# Fitting a helical minibinder to glutathione peroxidase

The starting design is an 82-residue minibinder that rests its first and third helices against a loop-rich surface of its target, a glutathione peroxidase from the fabid group of plants.

Target sequence: MTTKDPKSVYDFVVKDAKGDDVDLSFYKGKVLLIVNVASQCGLTNSNYTELNQLYDKYKDQGLEILAFPCNQFGKQEPESNDKIVDFVCSRFKSEFPIFDKIEVNGDNSAPLYKFLKLGKWGIFGDDIQWNFSKFVVDKNGQVVGRYYPTTSPLSLERDIHQLLGIS

Starting binder: GYRMTIDEIVDRTESIKARMNEPGLTSSDLRDLMERVRRLMFNTEEAAEDETLIDDYKMFLRMLYRPLERALAALERMLRQQ

Modelled complex:
């Protein structure tokens, strides 16, 4: 461990869609599904539909979904935060939080994403590959899974159910 | 298989990553892994040319190429240290 190297997602503060600080320690004790999202991607409809199904089923049992808009992949998230939130809420009726638009790759990537990418995959290229890449975080703030965009949200249900401690 | 599917490419990428993190790789293991990475790089490029895939999946496949190049470079370094 170097200086005050982050040890969990709880060491980070992010911006919500309004630009206000959100300390991720607020989510202590929850299982987190962290997803970089885009409104104009071929994967948008299926991912939001399934994320909503997971959230509806597990939100009261300790699942939280943290969605971070990102415009780095095909420029498929060009709108302002308020328009993104309006679109997601009106089109998909999503209730999980949508955060401030961020970068996930490159020198200006969000500190949270620099941490998420450092997991046990550090000897390979760590970059996020496309929209709807997914990280699963356990109840102690530790990254326990990283998934490509090809992994559907519902395919993660068994792992999430187990992490929640539901028999 | 005439053209590797996205699911096969993802599975093989993860298998190579897992094997590279295991201790005790011999020179023979490293040479085998290098060949598997080279073949997967070819299959990934070929799969990205499939006109039946939506553009988002084609771009995802192109983004996988860089990690495979890094894996190959790492394996070459490990072999030299044998």
């Amino acid at each position: 461990m170097t200086t005050k190297d982050p040890k969990s997602v709880y060491d980070f503060v992010v911006k919500d869609a309004k630009g206000d600080d959100v300390d991720l320690s607020f989510y202590k004790g929850k299982v987190l599904l962290i997803v970089n999202v885009a409104s104009q991607c071929g994967l948008t409809n299926s991912n939001y539909t399934e994320l909503n199904q997971l959230y509806d089923k597990y939100k009261d049992q300790g699942l939280e979904i943290l969605a971070f808009p990102c415009n780095q992949f095909g420029k498929q998230e060009p709108e302002s935060n308020d328009k993104i939130v309006d679109f997601v809420c009106s089109r998909f009726k999503s209730e999980f939080p949508i955060f401030d638009k961020i970068e996930v790759n490159g020198d200006n990537s969000a500190p949270l994403y620099k941490f998420l990418k450092l997991g046990k995959w550090g000897i390979f290229g760590d970059d996020i590959q496309w929209n709807f890449s997914k990280f699963v975080v356990d109840k102690n703030g530790q990254v326990v899974g990283r998934y490509y965009p090809t992994t559907s949200p519902l395919s993660l249900e068994r792992d999430i159910h187990q992490l929640l401690g539901i028999s | 298989g005439y053209r590797m599917t996205i699911d096969e490419i993802v599975d093989r990428t993860e298998s190579i990553k897992a094997r590279m993190n295991e201790p005790g790789l011999t020179s023979s293991d490293l040479r085998d892994l290098m060949e598997r990475v080279r073949r997967l790089m070819f299959n990934t490029e070929e799969a990205a040319e499939d006109e039946t895939l939506i553009d988002d999946y084609k771009m995802f496949l192109r983004m996988l190429y860089r990690p495979l190049e890094r894996a190959l470079a790492a394996l070459e370094r490990m072999l030299r240290q044998q």

On the binder's third helix, Asp56 sits against the target's Cys41 and Trp130, while Phe60 spans the target's Gln129, Trp130, Tyr148, Pro149 and Thr150. The first helix runs past the target's Thr150, Tyr148, Phe124 and Ile123.

All structures and binding effects here come from computation, not experiment. Each candidate is built on the best design so far and compared with it.

## 1. What do K17Q, D56M and M59Y do?

They are predicted to weaken binding greatly. Beforehand, the binder's Asp56 hydrogen-bonds to the target's Gln76, Trp130 and Gly42 backbone, while Lys17 and Met59 touch the target's Phe124 and Trp130, respectively. Methionine is a poor substitute for a hydrogen-bonding carboxylate, which may explain the loss, but the candidate has no reliable pose to inspect.

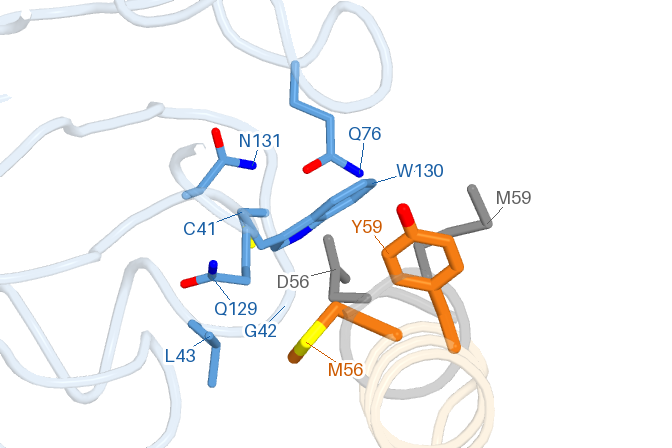
D56M and M59Y near the target's Cys41, Gln76 and Trp130, with old side chains in gray, new ones in orange and target residues in blue. Only one of the repeated predictions is pictured each time, with dashes for its possible hydrogen bonds; some don't hold up in repeat predictions, and the text doesn't count them.

## 2. How does the binder take D56E, Y57V and A71V?

The predicted effect is strongly negative. The binder's Glu56 keeps the charge and the bond to the target's Gly42 backbone, but loses those to Gln76 and Trp130, perhaps because it is a carbon too long. Where the binder's Tyr57 lies against the target's Leu43 and Thr150, valine only grazes Thr150. Binder position 71 leaves the target's Phe124, and the whole pose shifts.

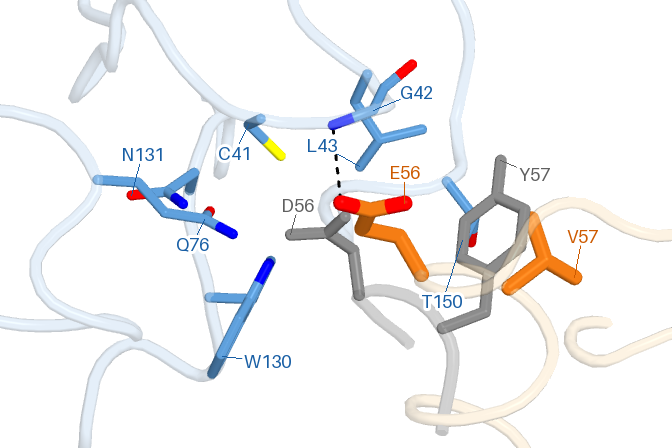
D56E and Y57V beside the target's Gly42, Leu43, Trp130 and Thr150.

## 3. What about D56I, Y57Q and M63Y?

This set is predicted to be highly deleterious. Isoleucine cannot reproduce the side-chain hydrogen bonds of the binder's Asp56, glutamine removes the ring that meets the target's Leu43, and tyrosine adds bulk beside the target's Gln129. Any of these could matter, and the binder can no longer be placed with confidence.

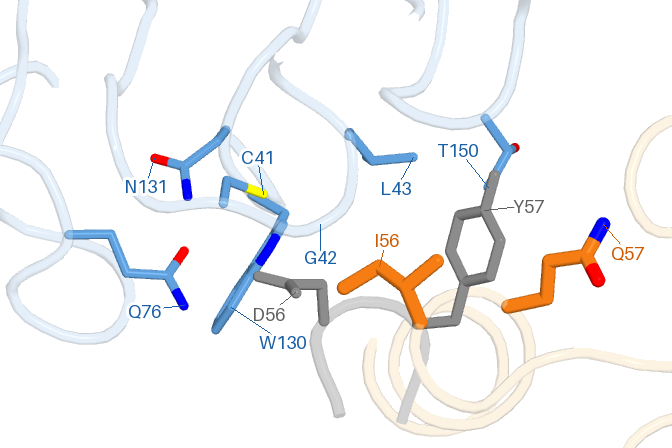
D56I and Y57Q with the target's Cys41, Leu43, Gln76 and Thr150.

## 4. Where do D55F, M63N and A71I lead?

Together they are predicted to strengthen binding. The binder's Asp55 has no lasting partner, whereas Phe55 settles against the target's Trp130, a natural match for an aromatic ring. The binder's Asn63 keeps methionine's contact with the target's Gln129 and adds a hydrogen bond to its backbone. Binder residues 20 and 71 both lose touch with the target's Phe124.

The new contacts plausibly outweigh the losses, though the credit cannot be divided. This candidate becomes the best design so far.

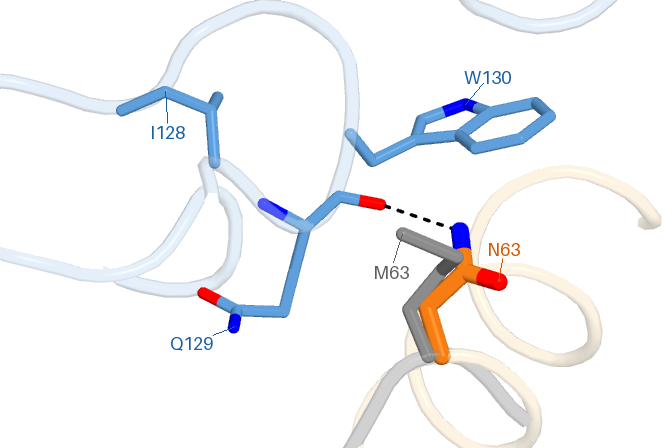
M63N alongside the target's Ile128, Gln129 and Trp130.

## 5. What happens with E14K, D56A and Y57E?

Binding is predicted to weaken sharply, and no trustworthy pose emerges. Alanine strips the carboxylate from binder position 56, lysine reverses the charge of a residue that hydrogen-bonds to the target's Tyr148, and glutamate puts a charge by the target's nonpolar Leu43. Each is a plausible cost.

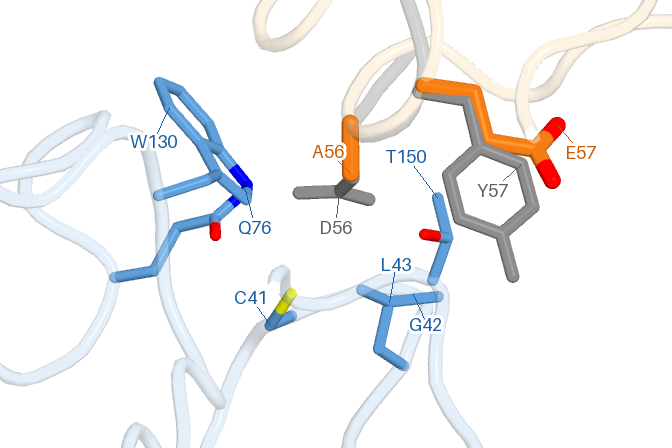
D56A and Y57E, laid onto the earlier design's pose, near the target's Leu43, Gln76 and Trp130.

## 6. How do F60V, L64F and R70Q fare?

Their predicted effect is negative. Shrinking the binder's Phe60 to valine keeps the target's Pro149 and Thr150 in reach and picks up Trp130, but gives up Gln129 and Tyr148. The binder's Phe64 meets the target's Tyr148 as leucine does, and position 70 stays marginal. The binder's Glu14 also loses its hydrogen bond to that tyrosine, so a looser fit around it may be the cause.

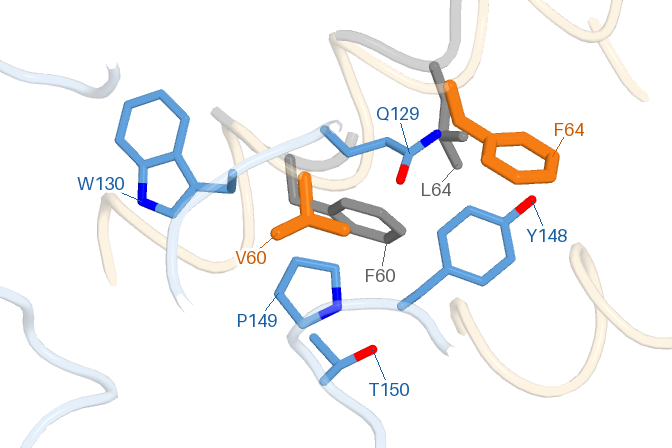
F60V and L64F among the target's Gln129, Trp130, Tyr148, Pro149 and Thr150.

## 7. What comes of I54V, D56E and P67Y?

The combination is predicted to be severely deleterious. It trims the binder's loop residue Ile54, which touches the target's Gly42 and Leu43, lengthens the binder's Asp56, and puts a large ring where proline brushes the target's Asp126 and Gln129. The new pose is too uncertain to read, but D56E is a suspect shared with candidate 2.

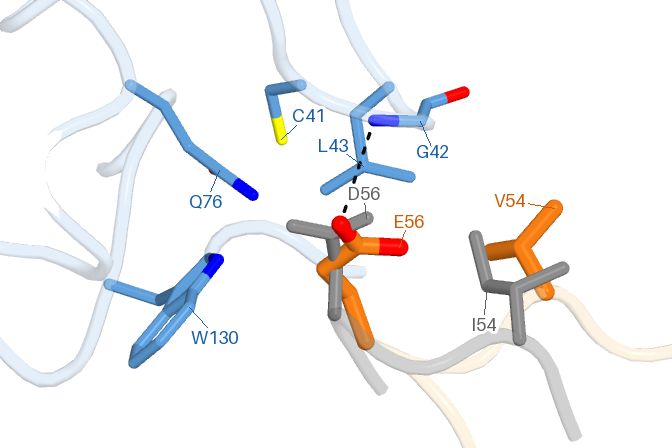
D56E and I54V by the target's Cys41, Gly42 and Leu43.

## 8. What is the effect of D56S, M59E and L64F?

A large weakening of binding is predicted, with no dependable pose. Serine can form hydrogen bonds, but is probably too short to bridge the partners of the binder's Asp56. Glutamate also replaces a nonpolar neighbor of the target's Trp130 with a charge. The role of L64F, beside the target's Tyr148, remains unresolved.

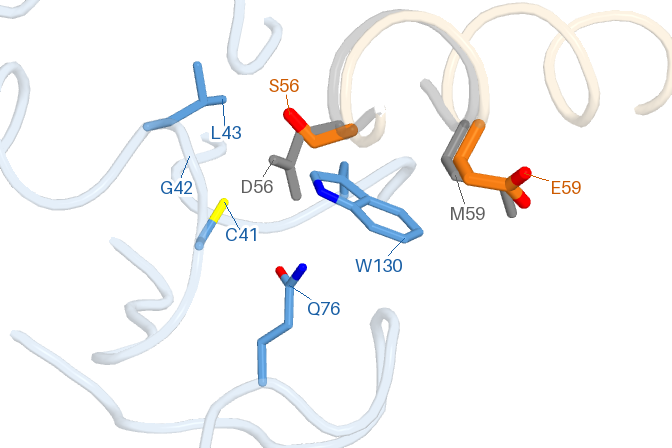
D56S and M59E, placed on the earlier design's pose, with the target's Gly42, Gln76 and Trp130.

## 9. Do D32E, D56E and N63M make a difference?

Yes, the predicted effect is heavily negative. Binder position 32, on the second helix, has no steady contact either way. The binder's Glu56 again holds the target's Gly42 backbone but misses Gln76 and Trp130, and restoring methionine at 63 removes the bond to the target's Gln129 backbone. The binder shifts, and its Lys17 loses a salt bridge to the target's Asp126. The echo of candidate 2 suggests that charge alone is not enough at position 56.

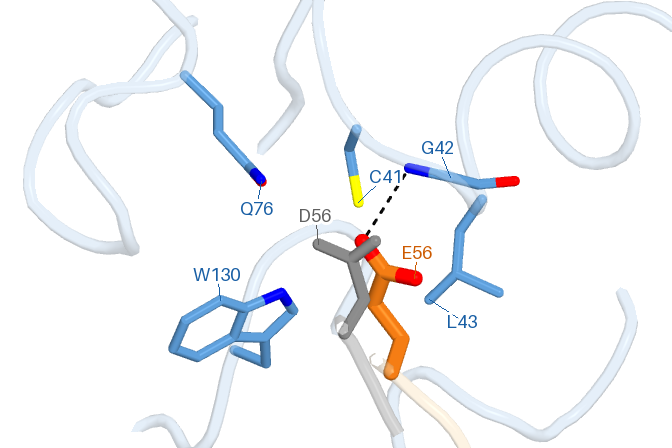
D56E amid the target's Cys41, Gly42, Leu43, Gln76 and Trp130.

## 10. How do I6N, I54L and D56K play out?

They are predicted to be very deleterious. Lysine puts a long, positive side chain where the binder's short, negative Asp56 accepts hydrogen bonds, a likely mismatch. The other changes alter nonpolar contacts with the target's Thr150 and with its Gly42 and Leu43, but without a credible pose their share is unknown.

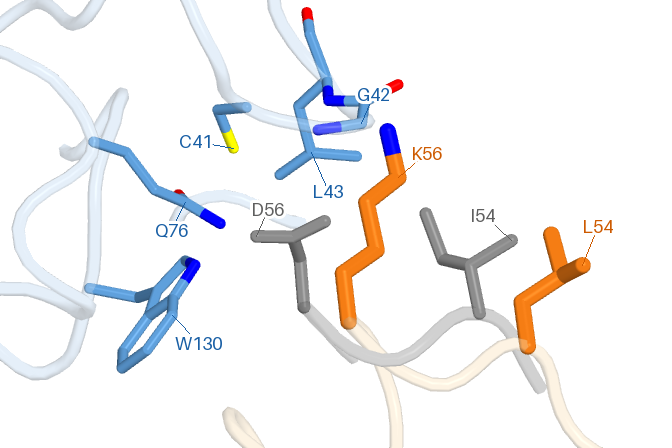
D56K and I54L, overlaid on the earlier design's pose, beside the target's Gly42, Leu43 and Gln76.

## 11. What follows from F55V, R70K and L75V?

The set is predicted to be neutral and is not kept. Binder position 55 loses its contact with the target's Trp130, position 70 stops brushing the target's Asp126 and Asp127, and position 75 stays out of contact. This hints that the binder's Phe55 is dispensable and may not be the main source of candidate 4's gain.

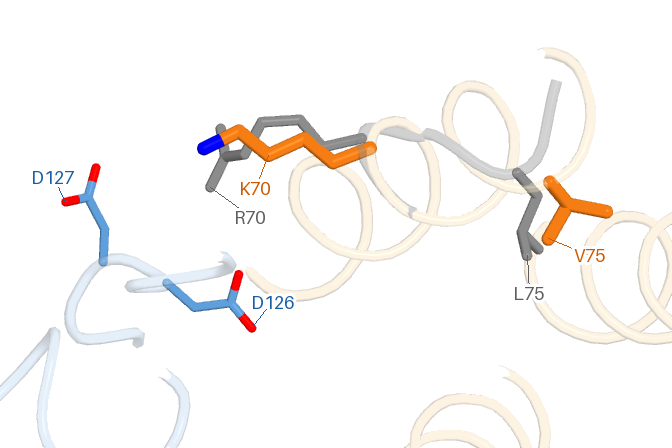
R70K and L75V with the target's Asp126 and Asp127.

## 12. How does the design respond to E14M, N63D and L64W?

Predicted binding is much weaker. The binder's Met14 touches the target's Tyr148 without glutamate's hydrogen bond, and the binder's Asp63 hardly reaches the target's Gln129. Unlike asparagine, aspartate has no side-chain hydrogen-bond donor, which may be why the backbone bond disappears. The binder's Trp64 covers the target's Gln129 as well as Tyr148, but the extra packing apparently does not compensate.

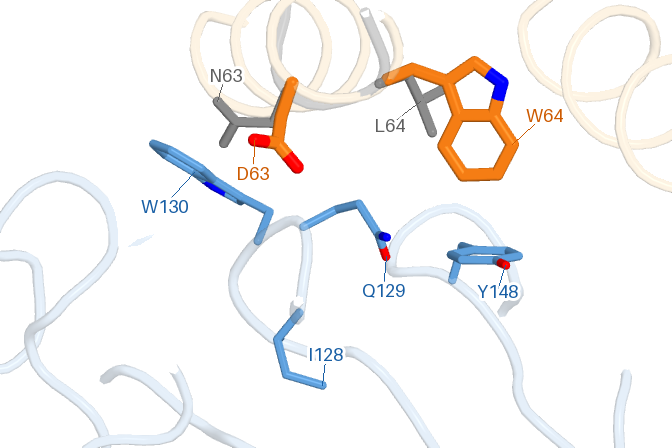
L64W and N63D near the target's Gln129, Trp130 and Tyr148.

## 13. What do V10L, D56N and Y57L bring?

The predicted effect is large and negative, and the pose is uncertain. Asparagine is nearly the shape of the binder's Asp56, but lacks its charge and swaps an acceptor for a donor, which may be enough to disrupt the site. Added bulk by the target's Tyr148 and the loss of a ring by its Leu43 could also contribute.

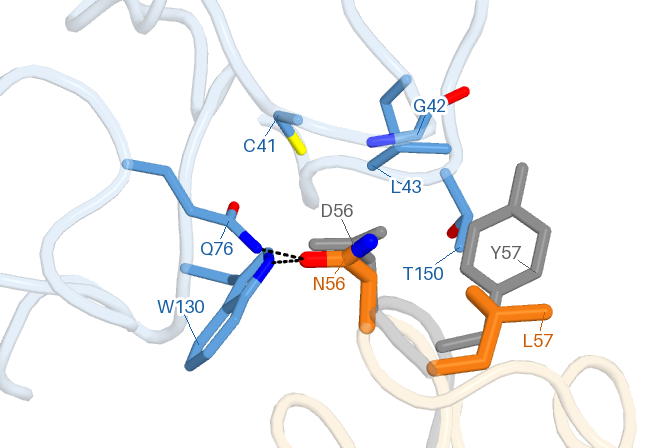
D56N and Y57L next to the target's Leu43, Gln76, Trp130 and Thr150.

## 14. And E14R, M59T and P67R?

These are predicted to weaken binding substantially. They replace the glutamate that bonds to the target's Tyr148, shorten a side chain lying on its Trp130, and put a long, positive residue near its Asp126. No convincing pose is available to explain the result, although candidates 5 and 12 also fare badly without the binder's Glu14.

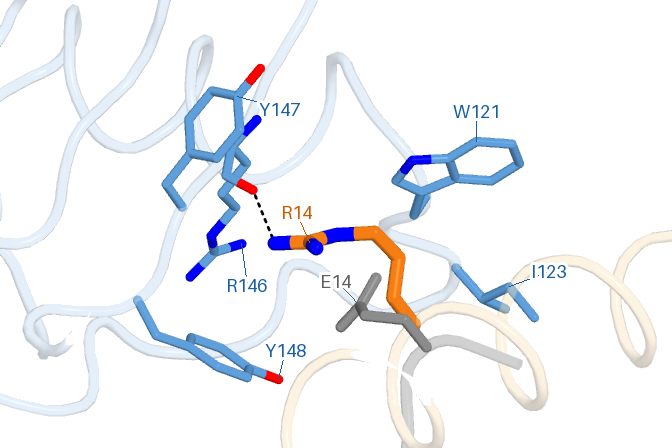
E14R with the target's Trp121, Arg146 and Tyr148.

## 15. What results from I6V, V10T and P67S?

The changes are predicted to be beneficial. The binder's Val6 and Thr10 preserve the contacts with the target's Thr150 and Tyr148, respectively. Where proline only skims the target's Asp126 and Gln129, the binder's Ser67 hydrogen-bonds to both, and removing a proline may also ease the helix. The binder's Lys17 gains packing against the target's Trp121 and Asp126, while its own Ile54 leaves the target's Gly42.

Serine offers the most visible explanation, but is not tested alone. All three changes are carried forward.

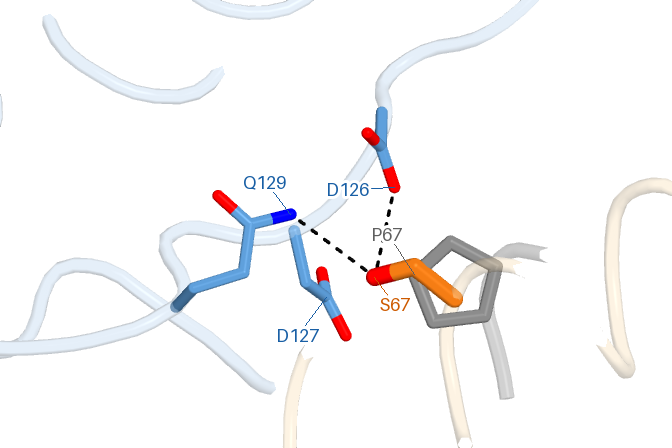
P67S beside the target's Asp126, Asp127 and Gln129.

## 16. Where do T13A, N21R and A74V leave things?

The predicted effect is neutral, so the best design so far stands. The binder's Ala13 sits more fully against the target's Tyr148 than threonine does. Binder position 21 keeps the target's Trp121 but loses Ile123, and position 74 stays on the target's Phe124. The binder's Glu14 loses its hydrogen bond, so gains and losses may cancel.

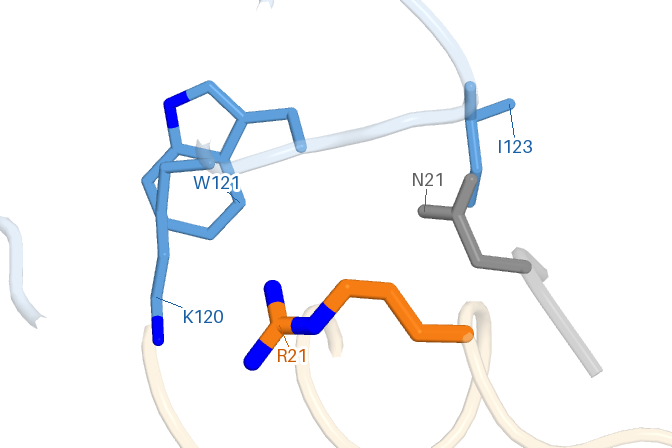
N21R near the target's Lys120, Trp121 and Ile123.

## What does this target want from a binder?

The best design overall is candidate 15, carrying I6V, V10T, D55F, M63N, P67S and A71I. It is predicted to bind far more strongly than the starting design, with a confidently modelled interface.

Final binder: GYRMTVDEITDRTESIKARMNEPGLTSSDLRDLMERVRRLMFNTEEAAEDETLIFDYKMFLRNLYRSLERILAALERMLRQQ

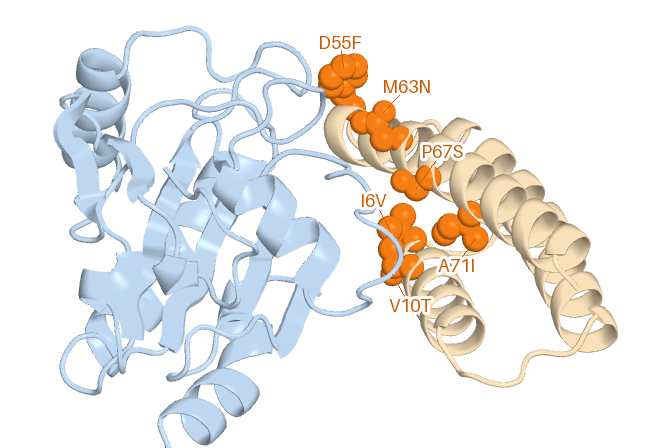
The final complex, with the target in pale blue, the binder in pale orange and side chains that differ from the start as orange spheres.

Above all, the predictions favor aspartate at binder position 56, where a short carboxylate links the target's Gly42 backbone, Gln76 and Trp130. Every candidate that replaces it does far worse, even with glutamate or asparagine, although each also carries other changes.

Around it, they favor keeping aromatic and nonpolar packing: the binder's Tyr57 on the target's Leu43 and Thr150, Met59 on the target's Trp130, and Phe60 and Leu64 around the target's Gln129 and Tyr148. Further along, small neutral polar residues, the binder's Asn63 and Ser67, suit the target's loop from Asp126 to Gln129. On the first helix, the favored design has Glu14 bonding to the target's Tyr148 and Lys17 pairing with the target's Asp126.

Binder positions 6, 10, 13, 21, 55, 70, 74 and 75 appear more forgiving. The predictions argue against any substitute for the binder's Asp56 and, more tentatively, against replacing its Glu14, removing the rings at 57 and 60, or putting acidic side chains at 57, 59 or 63.